The starting design is a 63-residue minibinder aimed at a thioesterase from Thermogymnomonas acidicola. It lays its second strand alongside a strand of the target, pairing backbone to backbone. The structures and binding outcomes described here are all computed, and none has been tested by experiment.

The target sequence: MEIQVRYSDLDTLGHVNNSVYQNYFEMGRIMFLESAGFPHESDRHSFVVAHMEVDYIRPVHLGDRITLETELETIGNTSLTFRHTLYRDGTEVCARARAVLVYRENGQKARVPDALRALLREGHIGTTT

The starting binder: QERESLRADPADDPELVENPSAALRRKLGLDPDDYDIRLTVDYDIDAPDNPPDAAELEWTRRQ

Predicted structure:
Amino acid sequence: MEIQVRYSDLDTLGHVNNSVYQNYFEMGRIMFLESAGFPHESDRHSFVVAHMEVDYIRPVHLGDRITLETELETIGNTSLTFRHTLYRDGTEVCARARAVLVYRENGQKARVPDALRALLREGHIGTTT
Amino acid sequence: QERESLRADPADDPELVENPSAALRRKLGLDPDDYDIRLTVDYDIDAPDNPPDAAELEWTRRQ
């Protein structure tokens, strides 16, 4: 997933803010789930971030060509764990993240549906192109 | 290789979560360009609009 860095994405120090990284990561997860045939959110369910780890390895600046890789690491009972890697120029790692998202249905934590588990296993968990 | 760390309540110190590089400079006097930084955040899944429950900043000098 290619991402365009905008001037408004930068703080006063010229670095991409954490909130902006979270937006990139969230878009990656939304696209991942939609490609698997399951919406990230609906009237009846949502995935909510419970835990986030981010490694900031190299700063990202205006004009950088960045791409985001999003992979499913683990399917838990009530959660999904994603990994994100942000690359500059296709090869230089700028950031890595691990995100634990809890499945909620009708406002309550719930078991990840069997239909989703099946879709995700058919989607070759941990495989990227 | 050991990492140093700082824990904070995000409700009292939102900068740690919002801009960890600035927090490293402001709170610790360290140049973010010299360090690999890890931010760890725990959220309240029942109140996602509230500040996170906890945050930890870790740093290691870059080679």
């Amino acid at each position: 997933m290619e991402i365009q860095v905008r001037y408004s994405d930068l703080d006063t120090l010229g670095h991409v803010n954490n909130s902006v990284y979270q937006n990139y990561f969230e878009m990656g997860r939304i696209m991942f789930l939609e490609s698997a045939g399951f919406p990230h959110e609906s009237d009846r369910h949502s995935f909510v971030v419970a835990h986030m780890e981010v490694d900031y390895i190299r700063p990202v600046h205006l004009g950088d060509r960045i791409t985001l890789e999003t992979e499913l690491e683990t399917i838990g009972n009530t959660s999904l764990t994603f990994r994100h890697t942000l690359y500059r120029d296709g090869t230089e790692v700028c950031a890595r993240a691990r995100a634990v998202l809890v499945y909620r249905e009708n406002g309550q934590k719930a078991r990840v549906p069997d239909a989703l588990r099946a879709l995700l296993r058919e989607g070759h968990i941990g495989t990227t192109t | 290789q050991e990492r140093e760390s700082l824990r904070a309540d995000p409700a009292d110190d939102p900068e740690l979560v919002e801009n960890p590089s600035a927090a490293l400079r402001r709170k610790l006097g360290l140049d973010p360009d010299d360090y690999d930084i890890r931010l760890t955040v725990d959220y309240d899944i029942d109140a996602p609009d509230n500040p996170p429950d906890a945050a930890e900043l870790e740093w290691t000098r870059r080679q």

The binder's Ile37, Leu39, Val41 and Tyr43 form backbone hydrogen bonds with the target's Tyr56, Val54, Met52 and Ala50, respectively. Just beyond the strand, binder Ile45 nestles against the target's Val48, Ala50, Val102 and Lys109. At the other end, binder Pro20 rests on the target's Asn18 and Tyr56. Each step makes one or more substitutions in the binder and is compared with the current lead, the best design up to that point.

Applied to the starting binder, D42N with Y43K is predicted to be detrimental to binding. Asn42 keeps the hydrogen bond to the target's His51. Lys43 preserves the backbone pairing, but where tyrosine lay against both Val49 and Ala50 of the target, it lies against only Val49. Losing the ring's broad surface may be the cost, though the two substitutions are not tested separately.

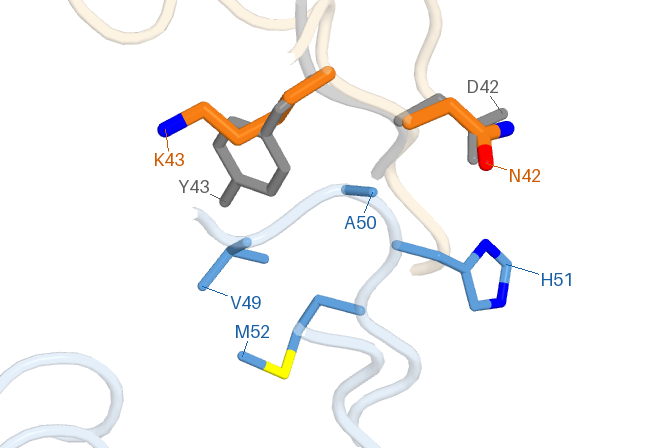
Y43K and D42N beside target Val49, Ala50, His51 and Met52, with old side chains in gray, new ones in orange and the target's residues in blue. The close-ups each come from a single predicted structure, whose polar contacts are dashed; the text follows the consensus of the predictions, so the two can differ.

There is reason to expect that T40V makes binding neither stronger nor weaker. Valine has nearly the shape of threonine and leans on the target's Glu53 just as it did, suggesting that the hydroxyl is dispensable. Binder Arg38 gains a salt bridge to Glu53, but the starting design remains the current lead.

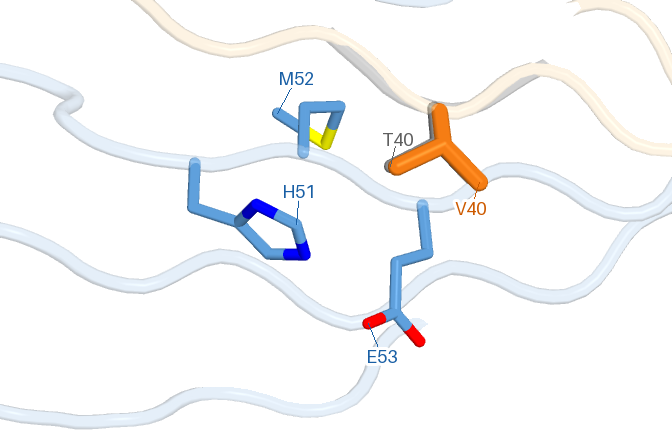
T40V next to the target's His51, Met52 and Glu53.

Here is the prediction for R38H with I45P: binding is down. His38 offers the target's Asp55 a hydrogen bond in place of a salt bridge. Pro45 still touches the target's Ala50 and Val102 but no longer reaches Val48 or Lys109. Either the lost charge pairing or the thinner packing could be responsible.

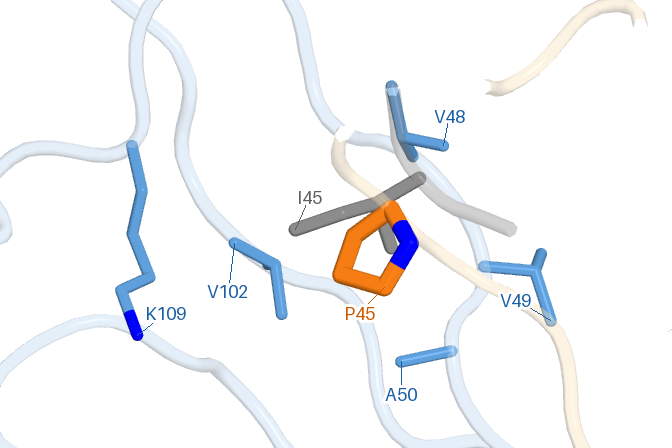
I45P among the target's Val48, Val49, Ala50, Val102 and Lys109.

The modelled effect of V17S, N19F, L39Q and V41L on binding is negative. Ser17 loses a backbone hydrogen bond to the target's Asn18, and Phe19 cannot make the one that asparagine gave to the target's Asp11. Gln39 and Leu41 keep the strand paired and add contacts with the target's Tyr56 and Met52, respectively, but the set as a whole still falls short.

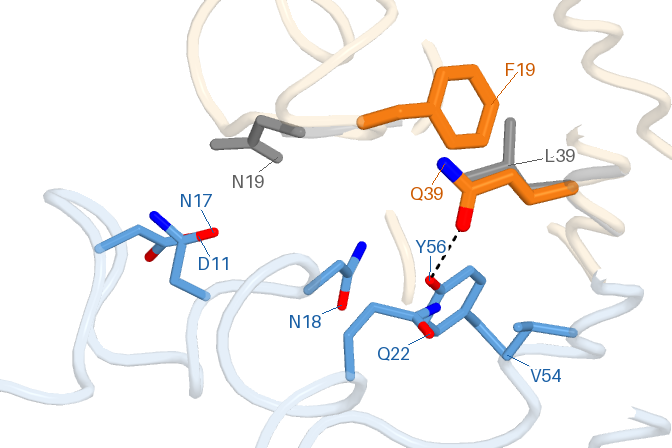
L39Q and N19F with the target's Asp11, Asn17, Asn18, Gln22, Val54 and Tyr56.

E18R is predicted to be neutral for binding. The backbone hydrogen bond from this position, on the binder's first helix, shifts from the target's Asn18 to its Ser19. A contact made through the main chain may explain why even a charge reversal is tolerated. The substitution is not kept.

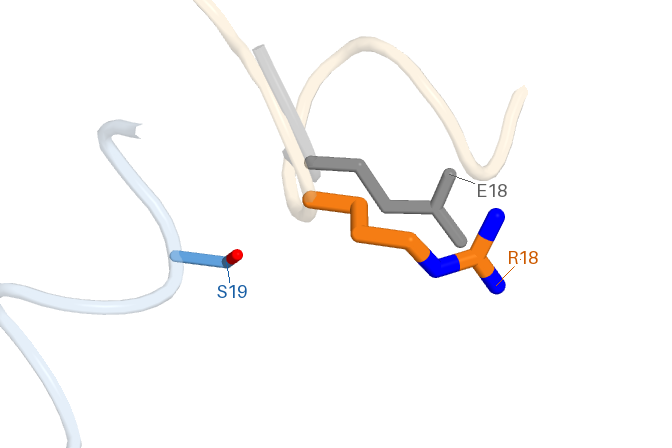
E18R near the target's Ser19.

We can expect T40E with D46K to make binding weaker. Glu40 puts a negative charge beside the target's Glu53, while Lys46 gives up the salt bridge that aspartate made with the target's Arg104. Both look electrostatically unfavorable, and their shares cannot be separated.

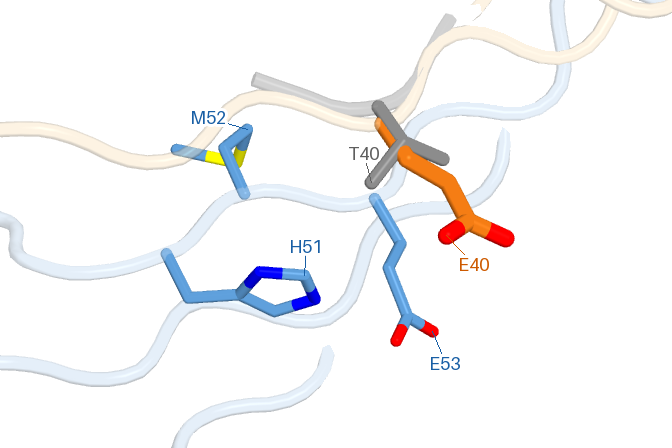
T40E alongside the target's His51, Met52 and Glu53.

The computed call for D53A is that binding is up. This position lies on the binder's third strand and has no lasting contact with the target as either residue. Elsewhere, binder Asn50 settles against the target's Val48, and binder Ile45 lets go of the target's Lys109. Those shifts do not clearly explain the gain, which may be indirect. This design becomes the current lead.

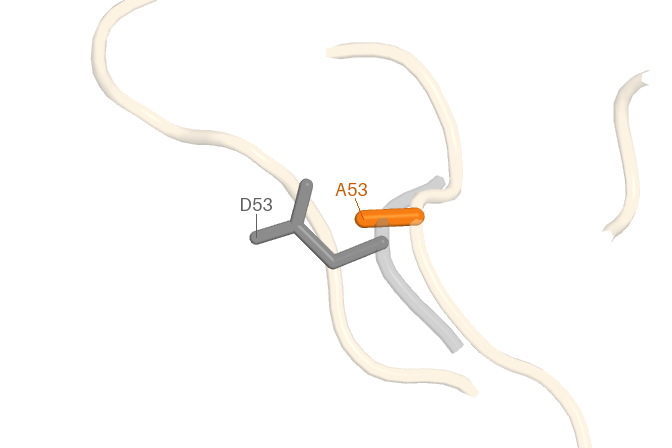
D53A, with no target residue close enough to draw.

The predicted effect of L16V, E18D, N19D and D36E on binding is positive. Glu36, one carbon longer than the aspartate that only grazed the target's Tyr56, now lies against the target's Ile57. Asp18 bonds through its backbone to the target's Ser19 instead of Asn18, and position 16 stays out of contact. Asp19 actually loses hydrogen bonds to the target's Asp11 and Asn17. The extra reach at 36 may help, but no single substitution can take the credit. All four are carried into the current lead.

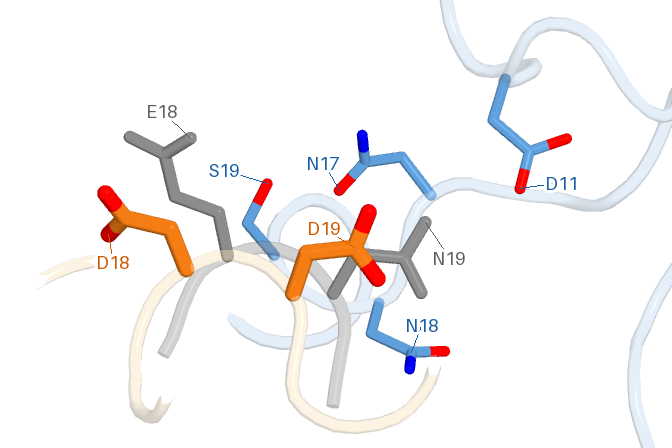
E18D and N19D with the target's Asp11, Asn17, Asn18 and Ser19.

Applied to this new lead, R38L is predicted to be detrimental to binding. Arginine here forms salt bridges with both Glu53 and Asp55 of the target. Leucine still touches Asp55 but has no charge to offer either acid. Because the substitution comes alone, it is good evidence that this acidic patch favors a long, positive partner.

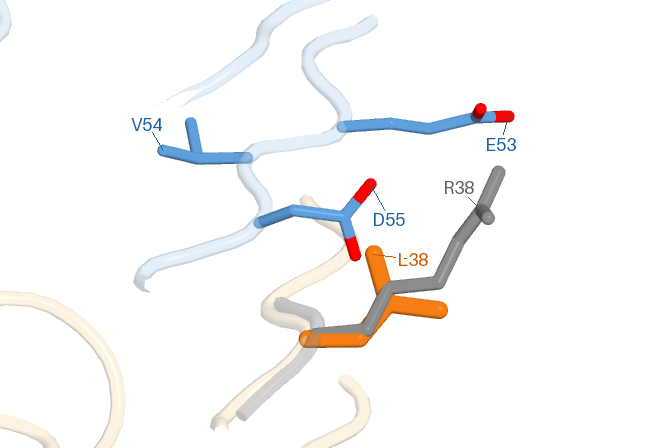
R38L opposite the target's Glu53, Val54 and Asp55.

There is reason to expect that Q1H leaves binding about where it was. Neither residue at the binder's N-terminus holds any contact with the target, so the current lead keeps its glutamine.

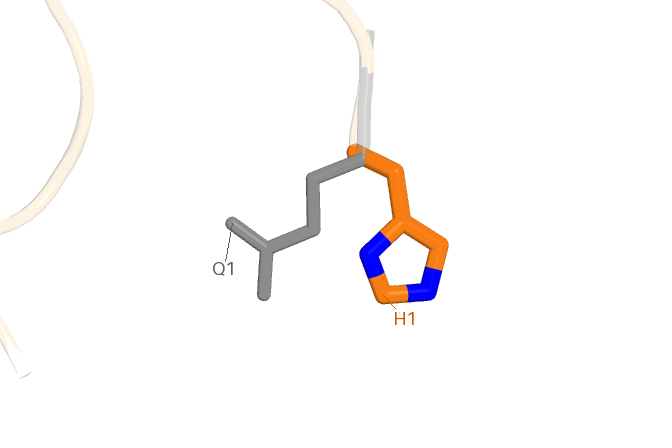
Q1H, with no target residue near enough to show.

For R62I, the modelled call is that binding is down. Arginine donates a hydrogen bond to the backbone of the target's Ile57, while isoleucine only brushes Ile57 and Arg58. That bond appears to be worth more than relief from the like charge of Arg58. A regained salt bridge between binder Asp46 and target Arg104 does not make up the difference.

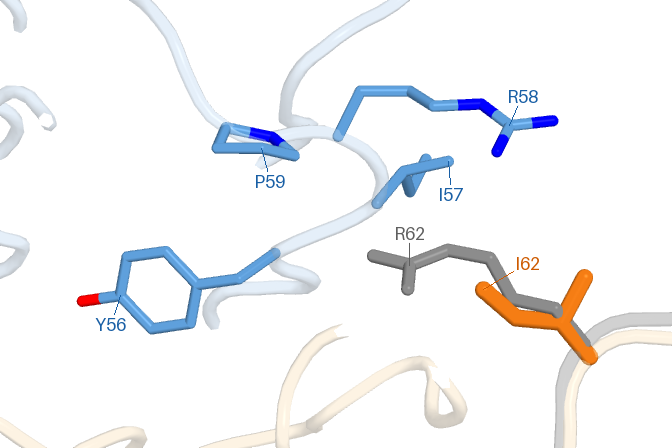
R62I beside the target's Tyr56, Ile57, Arg58 and Pro59.

The computed effect of V41H with D42G on binding is strongly negative. In the current lead, these positions supply the backbone pairing with the target's Met52 and a hydrogen bond to its His51. The variant cannot be placed on the target with confidence, so its contacts are unknown. Trading a strand-favoring valine for histidine, right next to a flexible glycine, plausibly unsettles the middle of the binding strand.

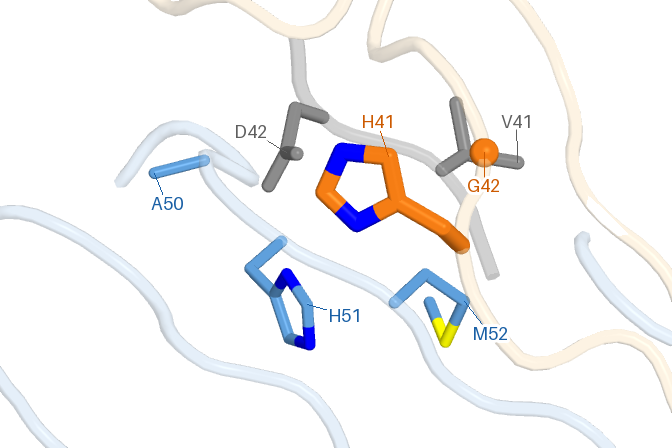
V41H and D42G, laid onto the earlier design's pose, with the target's Ala50, His51 and Met52.

Together, I37V, T40R, V41T and I45N are predicted to be highly detrimental to binding. Val37 and Thr41 keep their backbone bonds, and Arg40 comes to rest on the target's Glu53. Polar Asn45 makes a backbone hydrogen bond to the target's Arg104 but abandons isoleucine's contacts with Val48, Ala50 and Val102. Binder Pro20 also slips off the target's Tyr56. Uncovering the hydrophobic patch is a likely contributor, in keeping with the earlier proline at 45, although neither was tried alone.

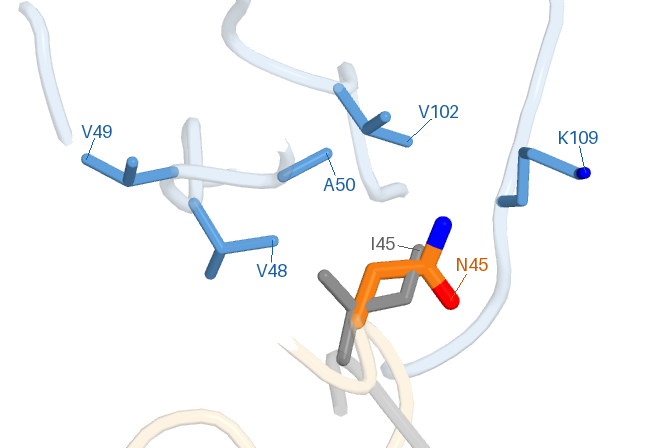
I45N among the target's Val48, Val49, Ala50, Val102 and Lys109.

There is reason to expect that R3H, D33L, V41L and N50F make binding weaker. Position 3 is out of contact, and position 33 only skims the target around His15, before and after. Phe50 loses asparagine's contact with the target's Val48. Leu41 again adds packing against the target's Met52, and again belongs to a set that falls behind. The contacts single out no cause.

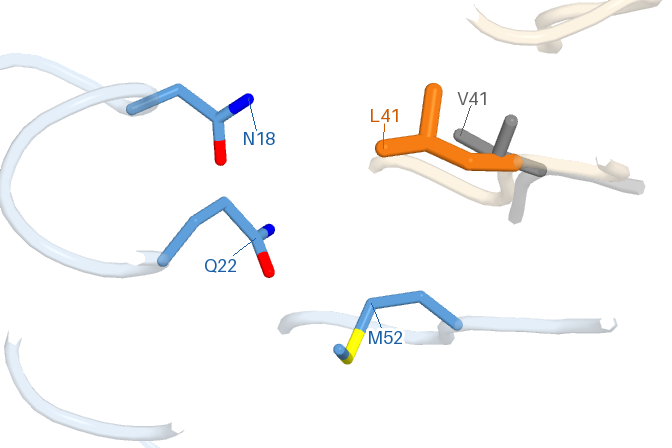
V41L with the target's Asn18, Gln22 and Met52.

Here is the prediction for D18N, L24F, P51A and A53E: binding is flat. The binder's new Asn18 loses the backbone bond to the target's Ser19, and the other three positions stay clear of the target. An acid returns to binder position 53 with no net penalty, which cautions against reading D53A as simple charge removal. None of these is kept.

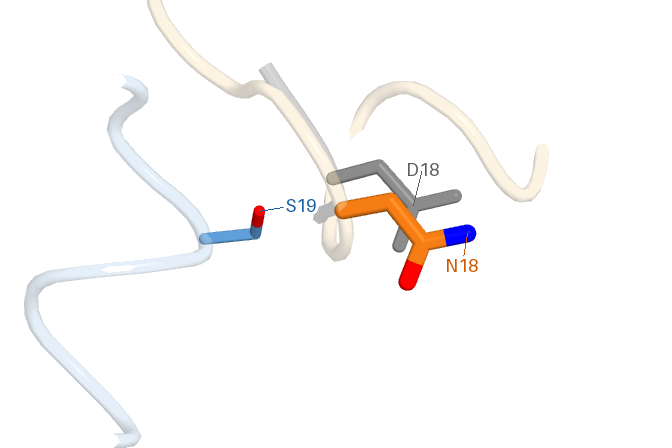
D18N near the target's Ser19.

The modelled effect of E4G with D12E on binding is positive. Neither position, on the binder's first strand and in a loop respectively, engages the target before or after, and binder Asn50 loses its packing against the target's Val48. The contacts do not account for the improvement. Both substitutions join the current lead.

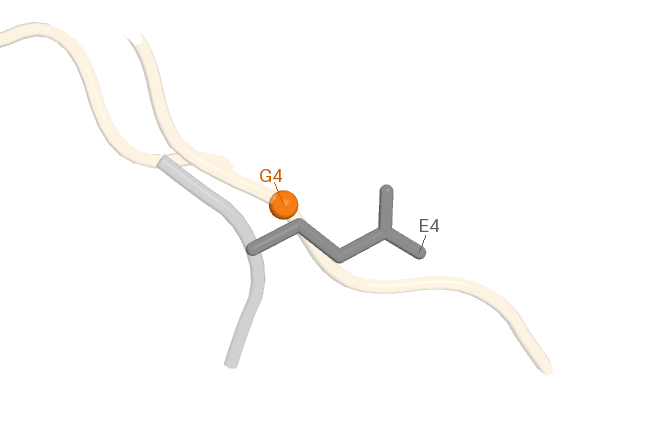
E4G, with no target residue within drawing range.

Applied to this binder, D49G with A54G is predicted to be neutral for binding. Both sites are out of contact. Elsewhere, binder Ser21 gains a hydrogen bond to the target's Asn18, while binder Val17 and Asp33 lose theirs to the target's Asn18 and His15. These glycines seem tolerated away from the paired strand, but are not carried forward.

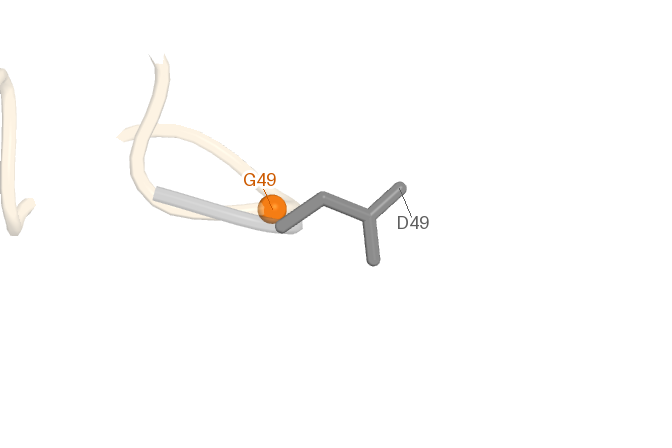
D49G, with no target residue close enough to appear.

We can expect P20F, L39Y, Y43W and R62L to make binding much weaker. Phe20 keeps proline's contacts with the target's Asn18 and Tyr56, and Tyr39 now presses on the same pair. Trp43 spreads beyond the target's Val49 and Ala50 to His51 and Met52. Meanwhile, Leu62 loses the hydrogen bond to the target's Ile57, as isoleucine did, and binder Ile45 loses its backbone bond to the target's Arg104. The larger rings touch more, but may crowd the interface while polar anchors are being lost.

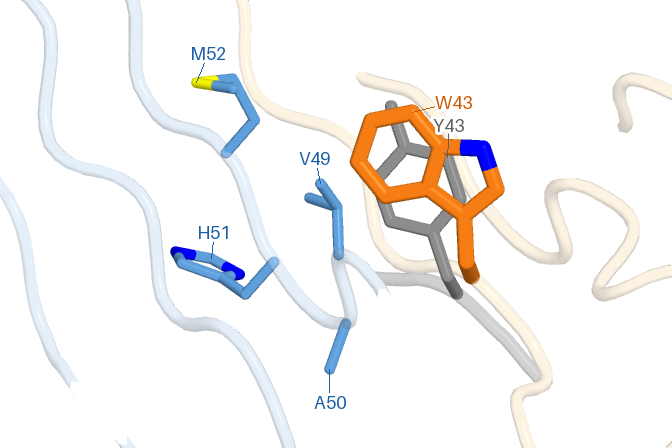
Y43W against the target's Val49, Ala50, His51 and Met52.

The computed call for P20I, R38K, T40V and Y43I is that binding is down. Ile20 and Ile43 keep their predecessors' partners, and Val40, neutral alone earlier, leans on the target's Glu53. Lys38, though still positive, makes neither salt bridge to the target's Glu53 and Asp55. Arginine's reach and forked head may therefore matter along with its charge, although the other substitutions could share the blame.

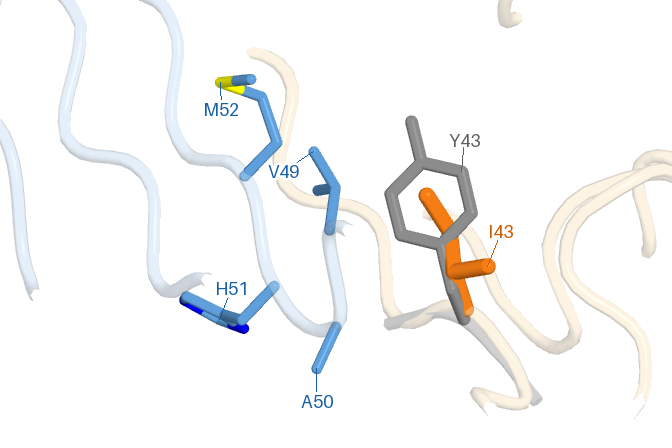
Y43I against the target's Val49, Ala50, His51 and Met52.

The best design overall carries E4G, D12E, L16V, E18D, N19D, D36E and D53A. It is predicted to bind far better than the start, and its interface is modelled with confidence.

Its sequence: QERGSLRADPAEDPEVVDDPSAALRRKLGLDPDDYEIRLTVDYDIDAPDNPPAAAELEWTRRQ

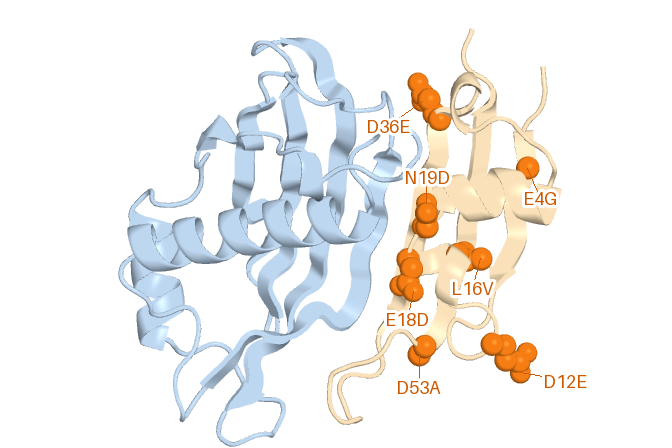
The final complex, with the target in pale blue, the binder in pale orange and side chains that differ from the start as orange spheres.

For this target, the predictions favor an intact binder strand paired with the target's Ala50 to Tyr56, through Ile37, Leu39, Val41 and Tyr43, with Asp42 hydrogen bonding to the target's His51. The clearest side-chain preferences, each tested by a lone substitution, are arginine at 38 for the target's Glu53 and Asp55, and arginine at 62 for the backbone of its Ile57. Combined substitutions suggest keeping a branched hydrophobe at 45 for the target's Val48, Ala50 and Val102, tyrosine at 43 over its Val49 and Ala50, and compact proline at 20 against its Asn18 and Tyr56. Glutamate at 36 may add useful reach, while position 40 accepts threonine or valine and position 18 tolerates either charge.

The predictions disfavor designs that replace either of those arginines, put glycine in the paired strand, set an acid against the target's Glu53, make position 45 polar or load the interface with larger rings. More contact does not by itself mean better predicted binding, and positions away from the target deserve attention too, since some of the gains arise there.